# Nanobody designs against a bacterial ImmA/IrrE family metallo-endopeptidase

Target sequence: MGFRLSNNRYEEIKEIVVELFIKYDVKCIPINGFELASKMGIKVIPYSSYTEKIQKLMMKRSKDGFFVEKTEGEFYIYYNDTMNYGRINNTILHEIGHIVLDHTEESELAEAEVNFFAKYALVPPVLVYKLNINSPNKISE

Starting nanobody, numbered sequentially along the chain: QVQLQESGGGLVQPGGSLRLSCAASGTSVGDLEMGWYRQAPGKERELVASIKPSGSTKYAESVEGRFTISRDNVKNTLYLQMNSLKPEDTAMYYCRDILFGSWGQGTQVTVSS

This is the structural model for those sequences.
């Protein structure tokens, strides 16, 4: 049984996702985490681009991926590129969620928020399509 | 897990010098891009200097020519040699493993007449 957010917080996160999609003119459905990261100016780097020694350390840090802010506003997402595409895509969206929700510390609450963020960002295309009829400014559940 | 501990800060007069040290554990400083950051009161933390595994270095414009980043792979220690210190260099200085994002606790540098 996972950690549960308040109903108000779920609605806040939904609004954040909608605002993000509008801000970065998201047109690819289902959402492509690599494309979204690129539009946001976030560098996305596979673990395999590093030496085996560093890859082992990266795997100890996270089997899926993690993000780092190098300087103010300069974000890097590192990911395990041995995973299948679906898992990689979810990982990138997960890390984008941490960045957007301004998570500075690991916590059960932070993970619950970002898990919902990633899940909502991957919602069926019909919801995103409905909001793109005139302008992609709202998503209804 | 990489752990970082800074030392060498203190009070110094303008024009003076200090050398900061950062003892690392959990991996070799030679394998990572390492950096020194600083944060003055009321300001954002900024990159001061970095060094890549290759030995390539980068400096903030405000400190270039005055500060030198270096490392000792045997002692597993990162250094920042700070010369010609100015009052505007006053800040908390942090050592960082840039790849994994780990921070040290910080060491205070105060440049005051």
């Amino acid at each position: 049984m996972g950690f549960r957010l308040s109903n108000n917080r779920y609605e806040e996160i939904k609004e954040i996702v909608v605002e993000l999609f509008i801000k970065y003119d998201v047109k690819c459905i289902p959402i492509n985490g690599f494309e979204l990261a690129s539009k946001m100016g976030i560098k996305v780097i596979p673990y395999s681009s590093y030496t085996e020694k560093i890859q082992k350390l990266m795997m100890k840090r996270s089997k899926d991926g993690f993000f780092v802010e190098k300087t103010e506003g300069e974000f890097y997402i590192y990911y395990n590129d041995t995973m299948n595409y679906g898992r990689i895509n979810n990982t990138i969206l997960h890390e984008i969620g941490h960045i957007v929700l301004d998570h500075t510390e690991e916590s059960e609450l932070a993970e619950a928020e970002v898990n919902f963020f990633a899940k909502y960002a991957l919602v069926p295309p019909v919801l995103v399509y409905k909001l793109n009829i005139n302008s992609p400014n709202k998503i209804s559940e | 897990q990489v752990q970082l501990q800074e030392s060498g800060g203190g009070l110094v007069q303008p024009g003076g010098s200090l050398r900061l040290s950062c003892a690392a554990s959990g991996t070799s400083v030679g394998d990572l891009e390492m950096g020194w950051y600083r944060q003055a009161p009321g300001k954002e933390r900024e990159l001061v200097a970095s060094i890549k595994p290759s030995g390539s270095t980068k400096y903030a414009e405000s400190v270039e020519g005055r500060f030198t980043i270096s490392r000792d792979n045997v002692k597993n220690t990162l250094y920042l040699q700070m010369n010609s210190l100015k009052p505007e260099d006053t800040a908390m200085y942090y050592c960082r493993d840039i790849l994994f994002g780990s921070w040290g606790q910080g060491t205070q540098v105060t440049v005051s007449s």

All structures and binding effects here are computed predictions, and none has been measured.

## 1. E33D

Q: What's the likely effect of E33D in the binder's CDR1?

A: Likely a loss in binding. Glu33 forms a salt bridge with Lys70 on a target strand. Aspartate, one carbon shorter, keeps that bridge, and binder Thr27 gains contact with target Leu57, so the contacts do not explain the loss. The starting design remains the current lead.

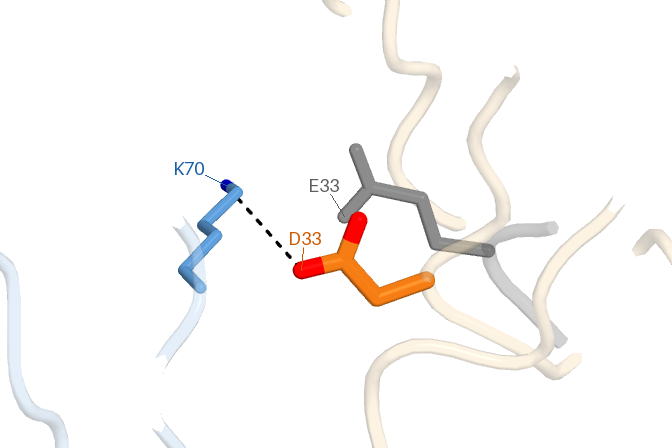
E33D beside target Lys70, with the old side chain gray, the new one orange and target residues blue. Throughout, dashed lines are the polar contacts of just the one model drawn; a bond that most other predictions lack is treated as absent in the text.

## 2. R96K

Q: Gain, loss or no change from R96K in CDR3?

A: No real change is predicted. Binder Arg96 hydrogen-bonds to the backbone of target Glu69 and Lys70, and lysine does the same. Both are long, positively charged donors suited to backbone carbonyls, which may make them interchangeable here. Binder Phe100 also gains a backbone hydrogen bond to target Arg61, without evident benefit. Arg96 stays.

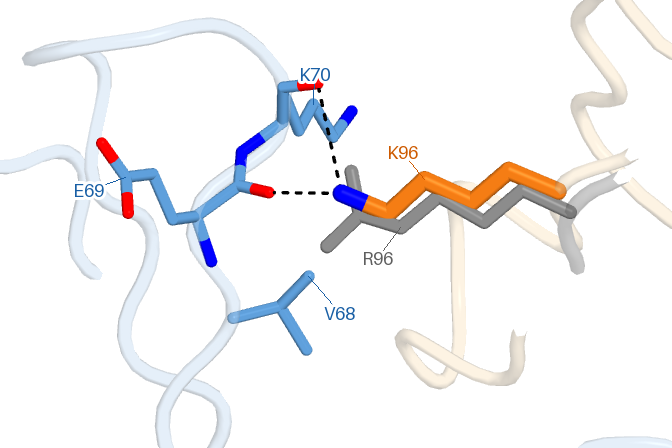
R96K with target Val68, Glu69 and Lys70.

## 3. L32V

Q: Verdict on L32V in CDR1?

A: Beneficial, by prediction. Binder Leu32 only grazes Ile54 on the target helix, whereas valine packs against it. The shorter, branched side chain may sit more comfortably beside this hydrophobic residue. Binder Asp31 stops packing against target Lys53 but keeps their salt bridge. This design becomes the current lead.

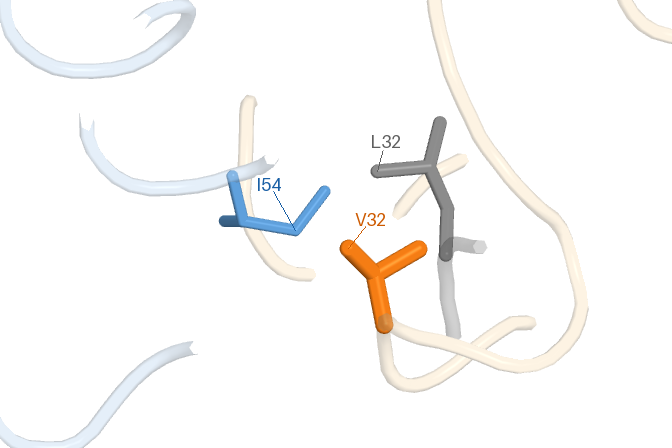
L32V with target Ile54.

## 4. L99Y

Q: What happens to binding of the target when the binder carries L99Y in CDR3?

A: Binding probably deteriorates sharply. Binder Leu99 rests against target Tyr50, Met58 and Tyr78, a largely hydrophobic patch where a loop, the helix and a strand meet. With tyrosine, the binder has no reliable modelled placement. A rigid ring tipped with a hydroxyl may be too bulky for the site. Leu99 stays.

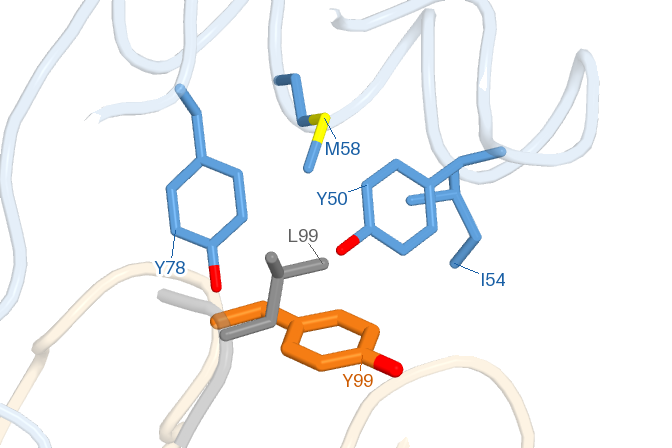
L99Y with target Tyr50, Ile54, Met58 and Tyr78.

## 5. F100I

Q: Does the F100I variant, changed in CDR3, enhance binding of the binder to the target?

A: Yes, it is predicted to. In the current lead, Phe100 lies against target Leu57, Met58 and Phe66. Isoleucine gives up Phe66, keeps Leu57 and Met58, and adds packing and a backbone hydrogen bond with target Arg61. An aliphatic side chain may let the loop settle better against the helix.

The gain comes even though binder Asp31 leaves target Ile54 and binder Arg96 loses its bond to the target's Lys70 backbone. The current lead now carries L32V and F100I.

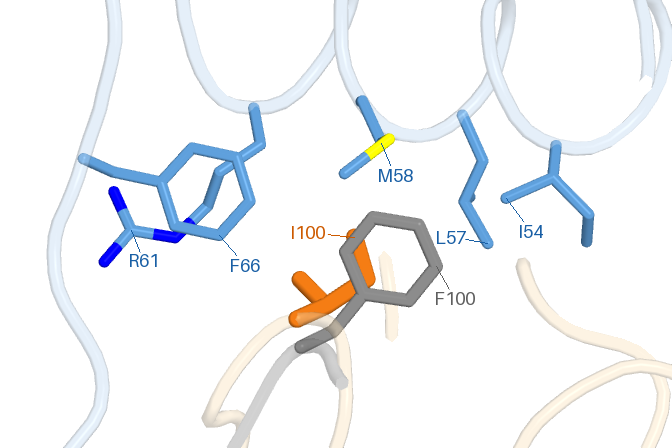
F100I with target Ile54, Leu57, Met58, Arg61 and Phe66.

## 6. R96Y

Q: What's the likely effect of R96Y?

A: Likely a large loss in binding. Binder Arg96 still hydrogen-bonds to the backbone of target Glu69, while tyrosine merely brushes Val68 and Glu69. Its hydroxyl can donate a hydrogen bond, but the stiff, uncharged ring apparently cannot position it as arginine or lysine positions its tip. The change is dropped.

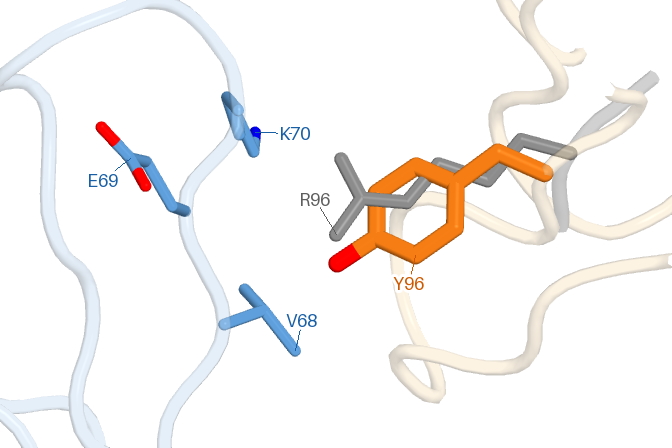
R96Y with target Val68, Glu69 and Lys70.

## 7. R96I

Q: Gain, loss or no change from R96I?

A: A large predicted loss. Isoleucine has no side-chain donor to replace the bond from binder Arg96 to the target's Glu69 backbone, and it makes no lasting contact with the target. The salt bridge from binder Glu33 to target Lys70 also disappears, suggesting that position 96 helps hold its neighbours against the strand. Arg96 is retained.

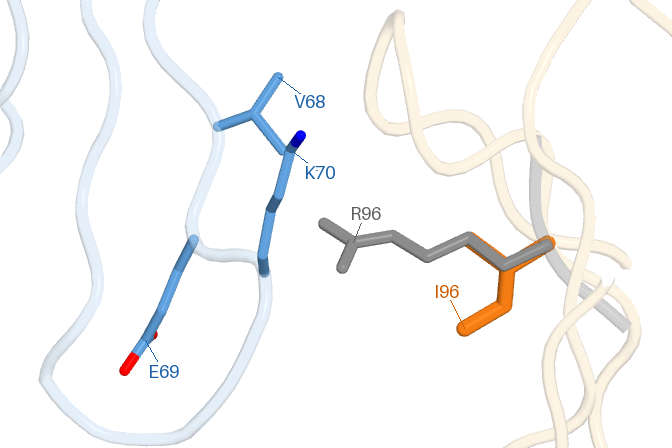
R96I with target Val68, Glu69 and Lys70.

## 8. S28T

Q: Verdict on S28T in CDR1?

A: Neutral in the prediction. Binder Ser28 makes only glancing contact with Lys53 on the target helix, and so does threonine. The added methyl group seems to find nothing to pack against or clash with. The current lead keeps Ser28.

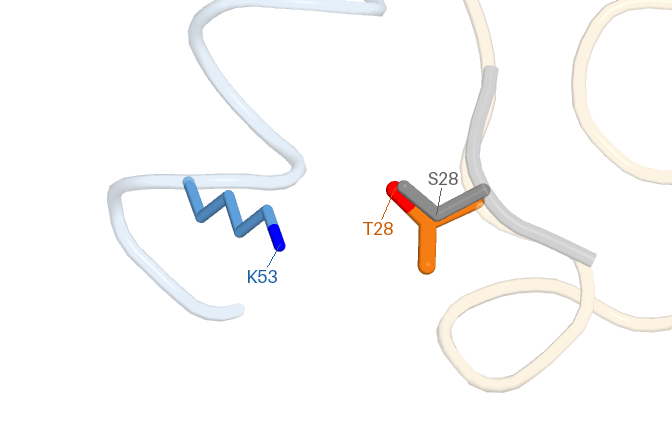
S28T with target Lys53.

## 9. R96N

Q: What happens to binding when the binder carries R96N?

A: It probably deteriorates greatly. In place of a complex with binder Arg96 bonded to the target's Glu69 backbone, the prediction gives no dependable arrangement. Asparagine can donate hydrogen bonds, but it is short and neutral. Since lysine is tolerated, the position seems to need reach, positive charge or both. Arg96 stays.

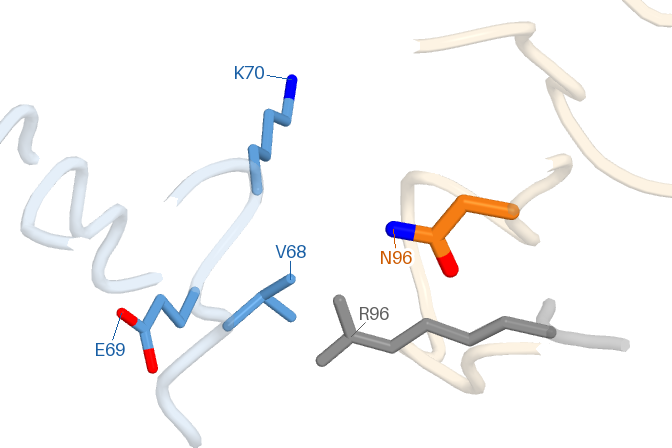
R96N with target Val68, Glu69 and Lys70.

## 10. G101R

Q: Does G101R in CDR3 enhance binding to the target?

A: No, it is expected to reduce binding greatly. Binder Gly101 lies in faint contact with target Val68. Arginine instead packs against target Arg61, bringing positive charges together. Repulsion is a plausible cause, though losing glycine's backbone flexibility could also matter. Gly101 is kept.

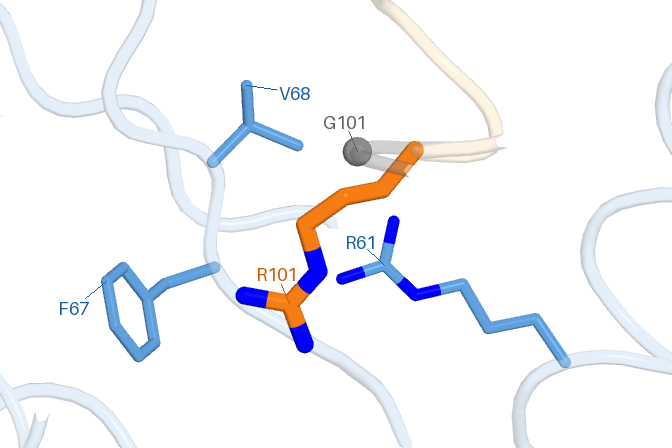
G101R with target Arg61, Phe67 and Val68.

## 11. L99I

Q: What's the likely effect of L99I?

A: Likely a loss in binding. Isoleucine keeps leucine's contacts with target Tyr50 and Tyr78 but misses Met58. Elsewhere, binder Ile100 stops packing on target Arg61, while binder Val2 gains target Leu57, and binder Asp31 and Val32 gain target Ile54. These mixed shifts give no clear cause. The two side chains are the same size, so shape presumably matters. Leu99 remains.

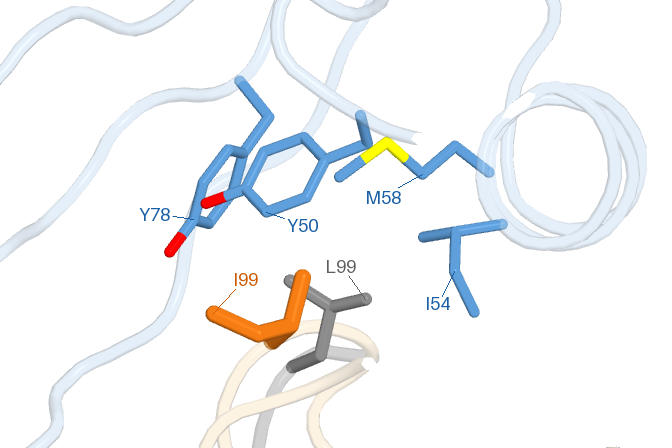
L99I with target Tyr50, Ile54, Met58 and Tyr78.

## 12. E33D

Q: Gain, loss or no change from E33D, now alongside L32V and F100I?

A: A predicted loss again. Here the salt bridge from binder Glu33 to target Lys70 gives way to a marginal contact. Glutamate's extra length may make the pairing easier to sustain, but that is only a partial explanation, since aspartate keeps the bridge in design 1 and still fares worse. Glu33 stays.

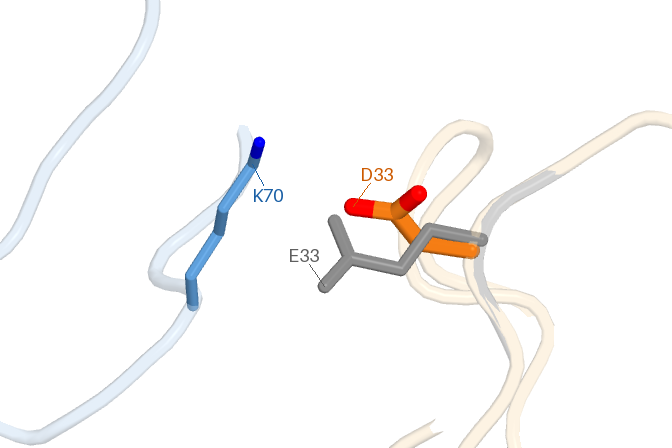
E33D with target Lys70.

## 13. L99H

Q: Verdict on L99H?

A: Strongly detrimental, as modelled. Of the target residues that binder Leu99 touches, histidine keeps Tyr50 and loses Met58 and Tyr78. As with tyrosine, a flat ring bearing polar atoms seems a poor match for this hydrophobic patch. The change is discarded.

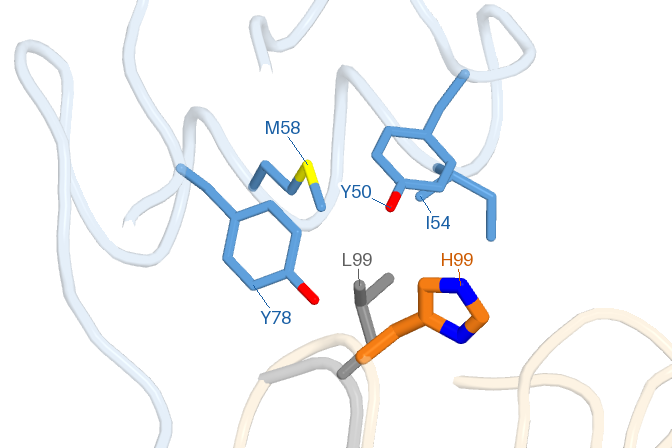
L99H with target Tyr50, Ile54, Met58 and Tyr78.

## 14. I100E

Q: What happens to binding when the binder carries I100E?

A: It probably deteriorates severely. Binder Ile100 packs against target Leu57, Met58 and Arg61, with a backbone hydrogen bond to Arg61. With glutamate, no trustworthy complex emerges. Although Arg61 offers an opposite charge, the cost of placing a carboxylate against leucine and methionine likely outweighs any attraction. Ile100 is retained.

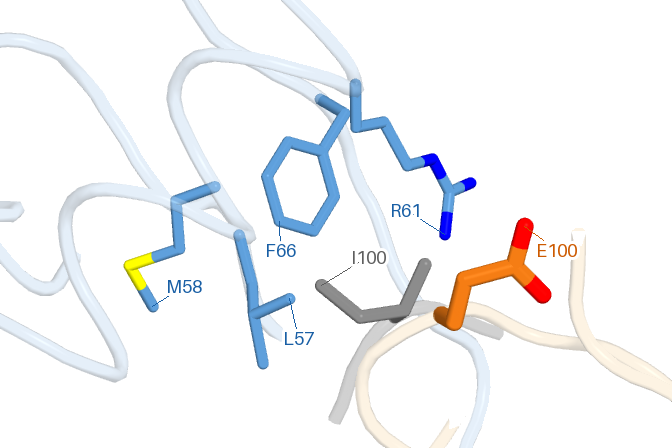
I100E with target Leu57, Met58, Arg61 and Phe66.

## 15. L99V

Q: Does the L99V variant enhance binding to the target?

A: Yes, stronger binding is predicted. Valine packs on target Tyr50 and Tyr78 and gives up leucine's contact with Met58. Binder Val2 gains target Leu57, and binder Asp31 and Val32 gain target Ile54. Binder Asp31 loses its salt bridge to target Lys53, and binder Ile100 stops packing on target Arg61.

Nearly the same shifts accompany L99I, which fares worse, so they cannot by themselves explain the gain. Valine may simply fit a tight space where isoleucine's extra carbon does not. L99V joins L32V and F100I in the current lead.

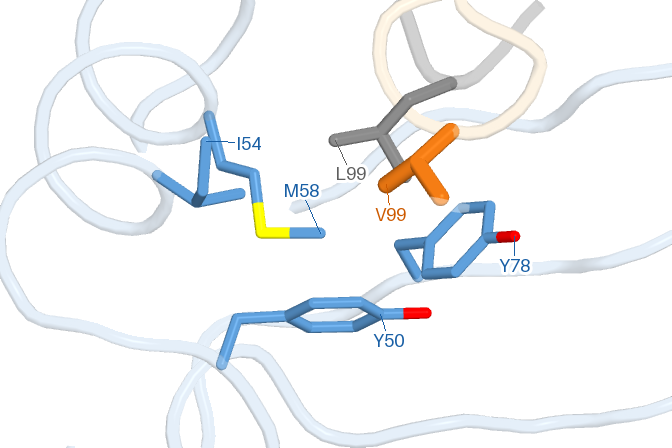
L99V with target Tyr50, Ile54, Met58 and Tyr78.

## 16. I100M

Q: What's the likely effect of I100M?

A: Likely no real change. Like binder Ile100, methionine packs on target Leu57 and Met58 and keeps the backbone hydrogen bond to Arg61. It also restores packing on Arg61, with no clear advantage. Either non-aromatic hydrophobic side chain appears to suit this face of the helix. The current lead keeps Ile100.

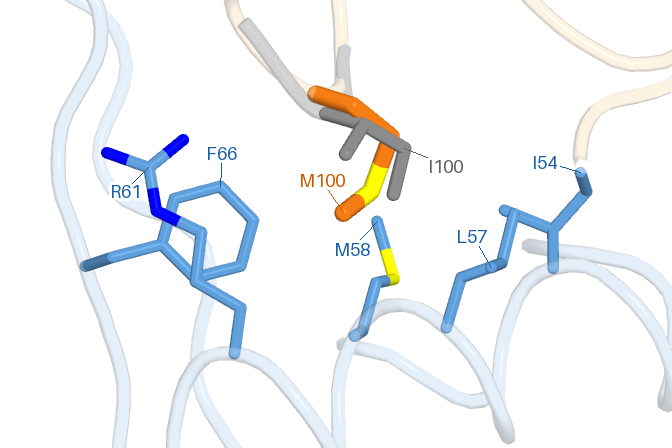
I100M with target Ile54, Leu57, Met58, Arg61 and Phe66.

## 17. G26T

Q: Gain, loss or no change from G26T in CDR1?

A: Essentially no change is expected. Binder Gly26 only skims target Lys53 and Leu57, and threonine gains no firmer hold. Binder Val2 loses its packing on Leu57 at no apparent cost, which suggests that this edge of the interface contributes little. Gly26 stays.

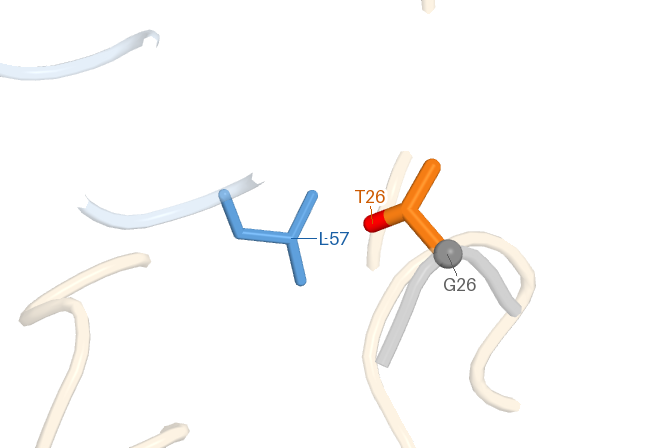
G26T with target Leu57.

## The resulting design

The best design overall is design 15, which carries L32V, L99V and F100I. It is predicted to bind far better than the starting nanobody, and its interface is modelled with confidence.

Final sequence: QVQLQESGGGLVQPGGSLRLSCAASGTSVGDVEMGWYRQAPGKERELVASIKPSGSTKYAESVEGRFTISRDNVKNTLYLQMNSLKPEDTAMYYCRDIVIGSWGQGTQVTVSS

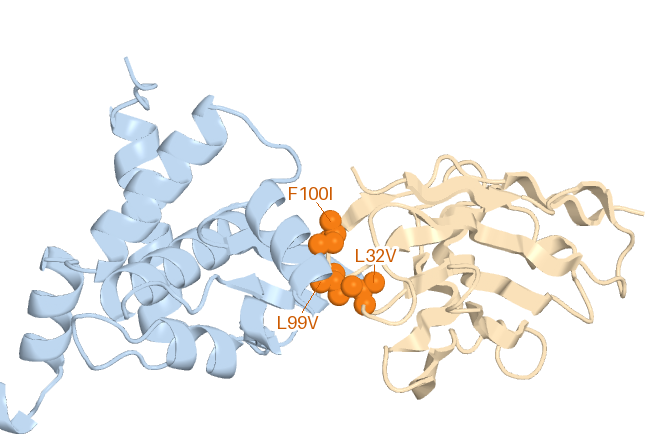
The whole final complex, with the target pale blue, the binder pale orange and the side chains changed from the start as orange spheres.

## What this target wants from a binder

Around the target helix, the predictions favor modestly sized, non-aromatic hydrophobic side chains. Valine is the best residue tried at binder position 99, against target Tyr50 and Tyr78. Isoleucine or methionine suits binder position 100, against target Leu57 and Met58, where the backbone also hydrogen-bonds to target Arg61. Valine is preferred to leucine at binder position 32, against target Ile54.

Along the target strand, they favor long, charged side chains: arginine or lysine at binder position 96 to reach the Glu69 backbone, and glutamate at position 33 to pair with Lys70. Binder Tyr37 and Ile98 also engage target Lys70, and binder Leu47 packs on target Thr71, though these positions are untested. Binder positions 26 and 28 tolerate threonine without benefit.

The predictions argue against polar rings or isoleucine at binder position 99, glutamate at 100, uncharged replacements at 96, aspartate at 33, and arginine at 101, where it meets the like charge of target Arg61.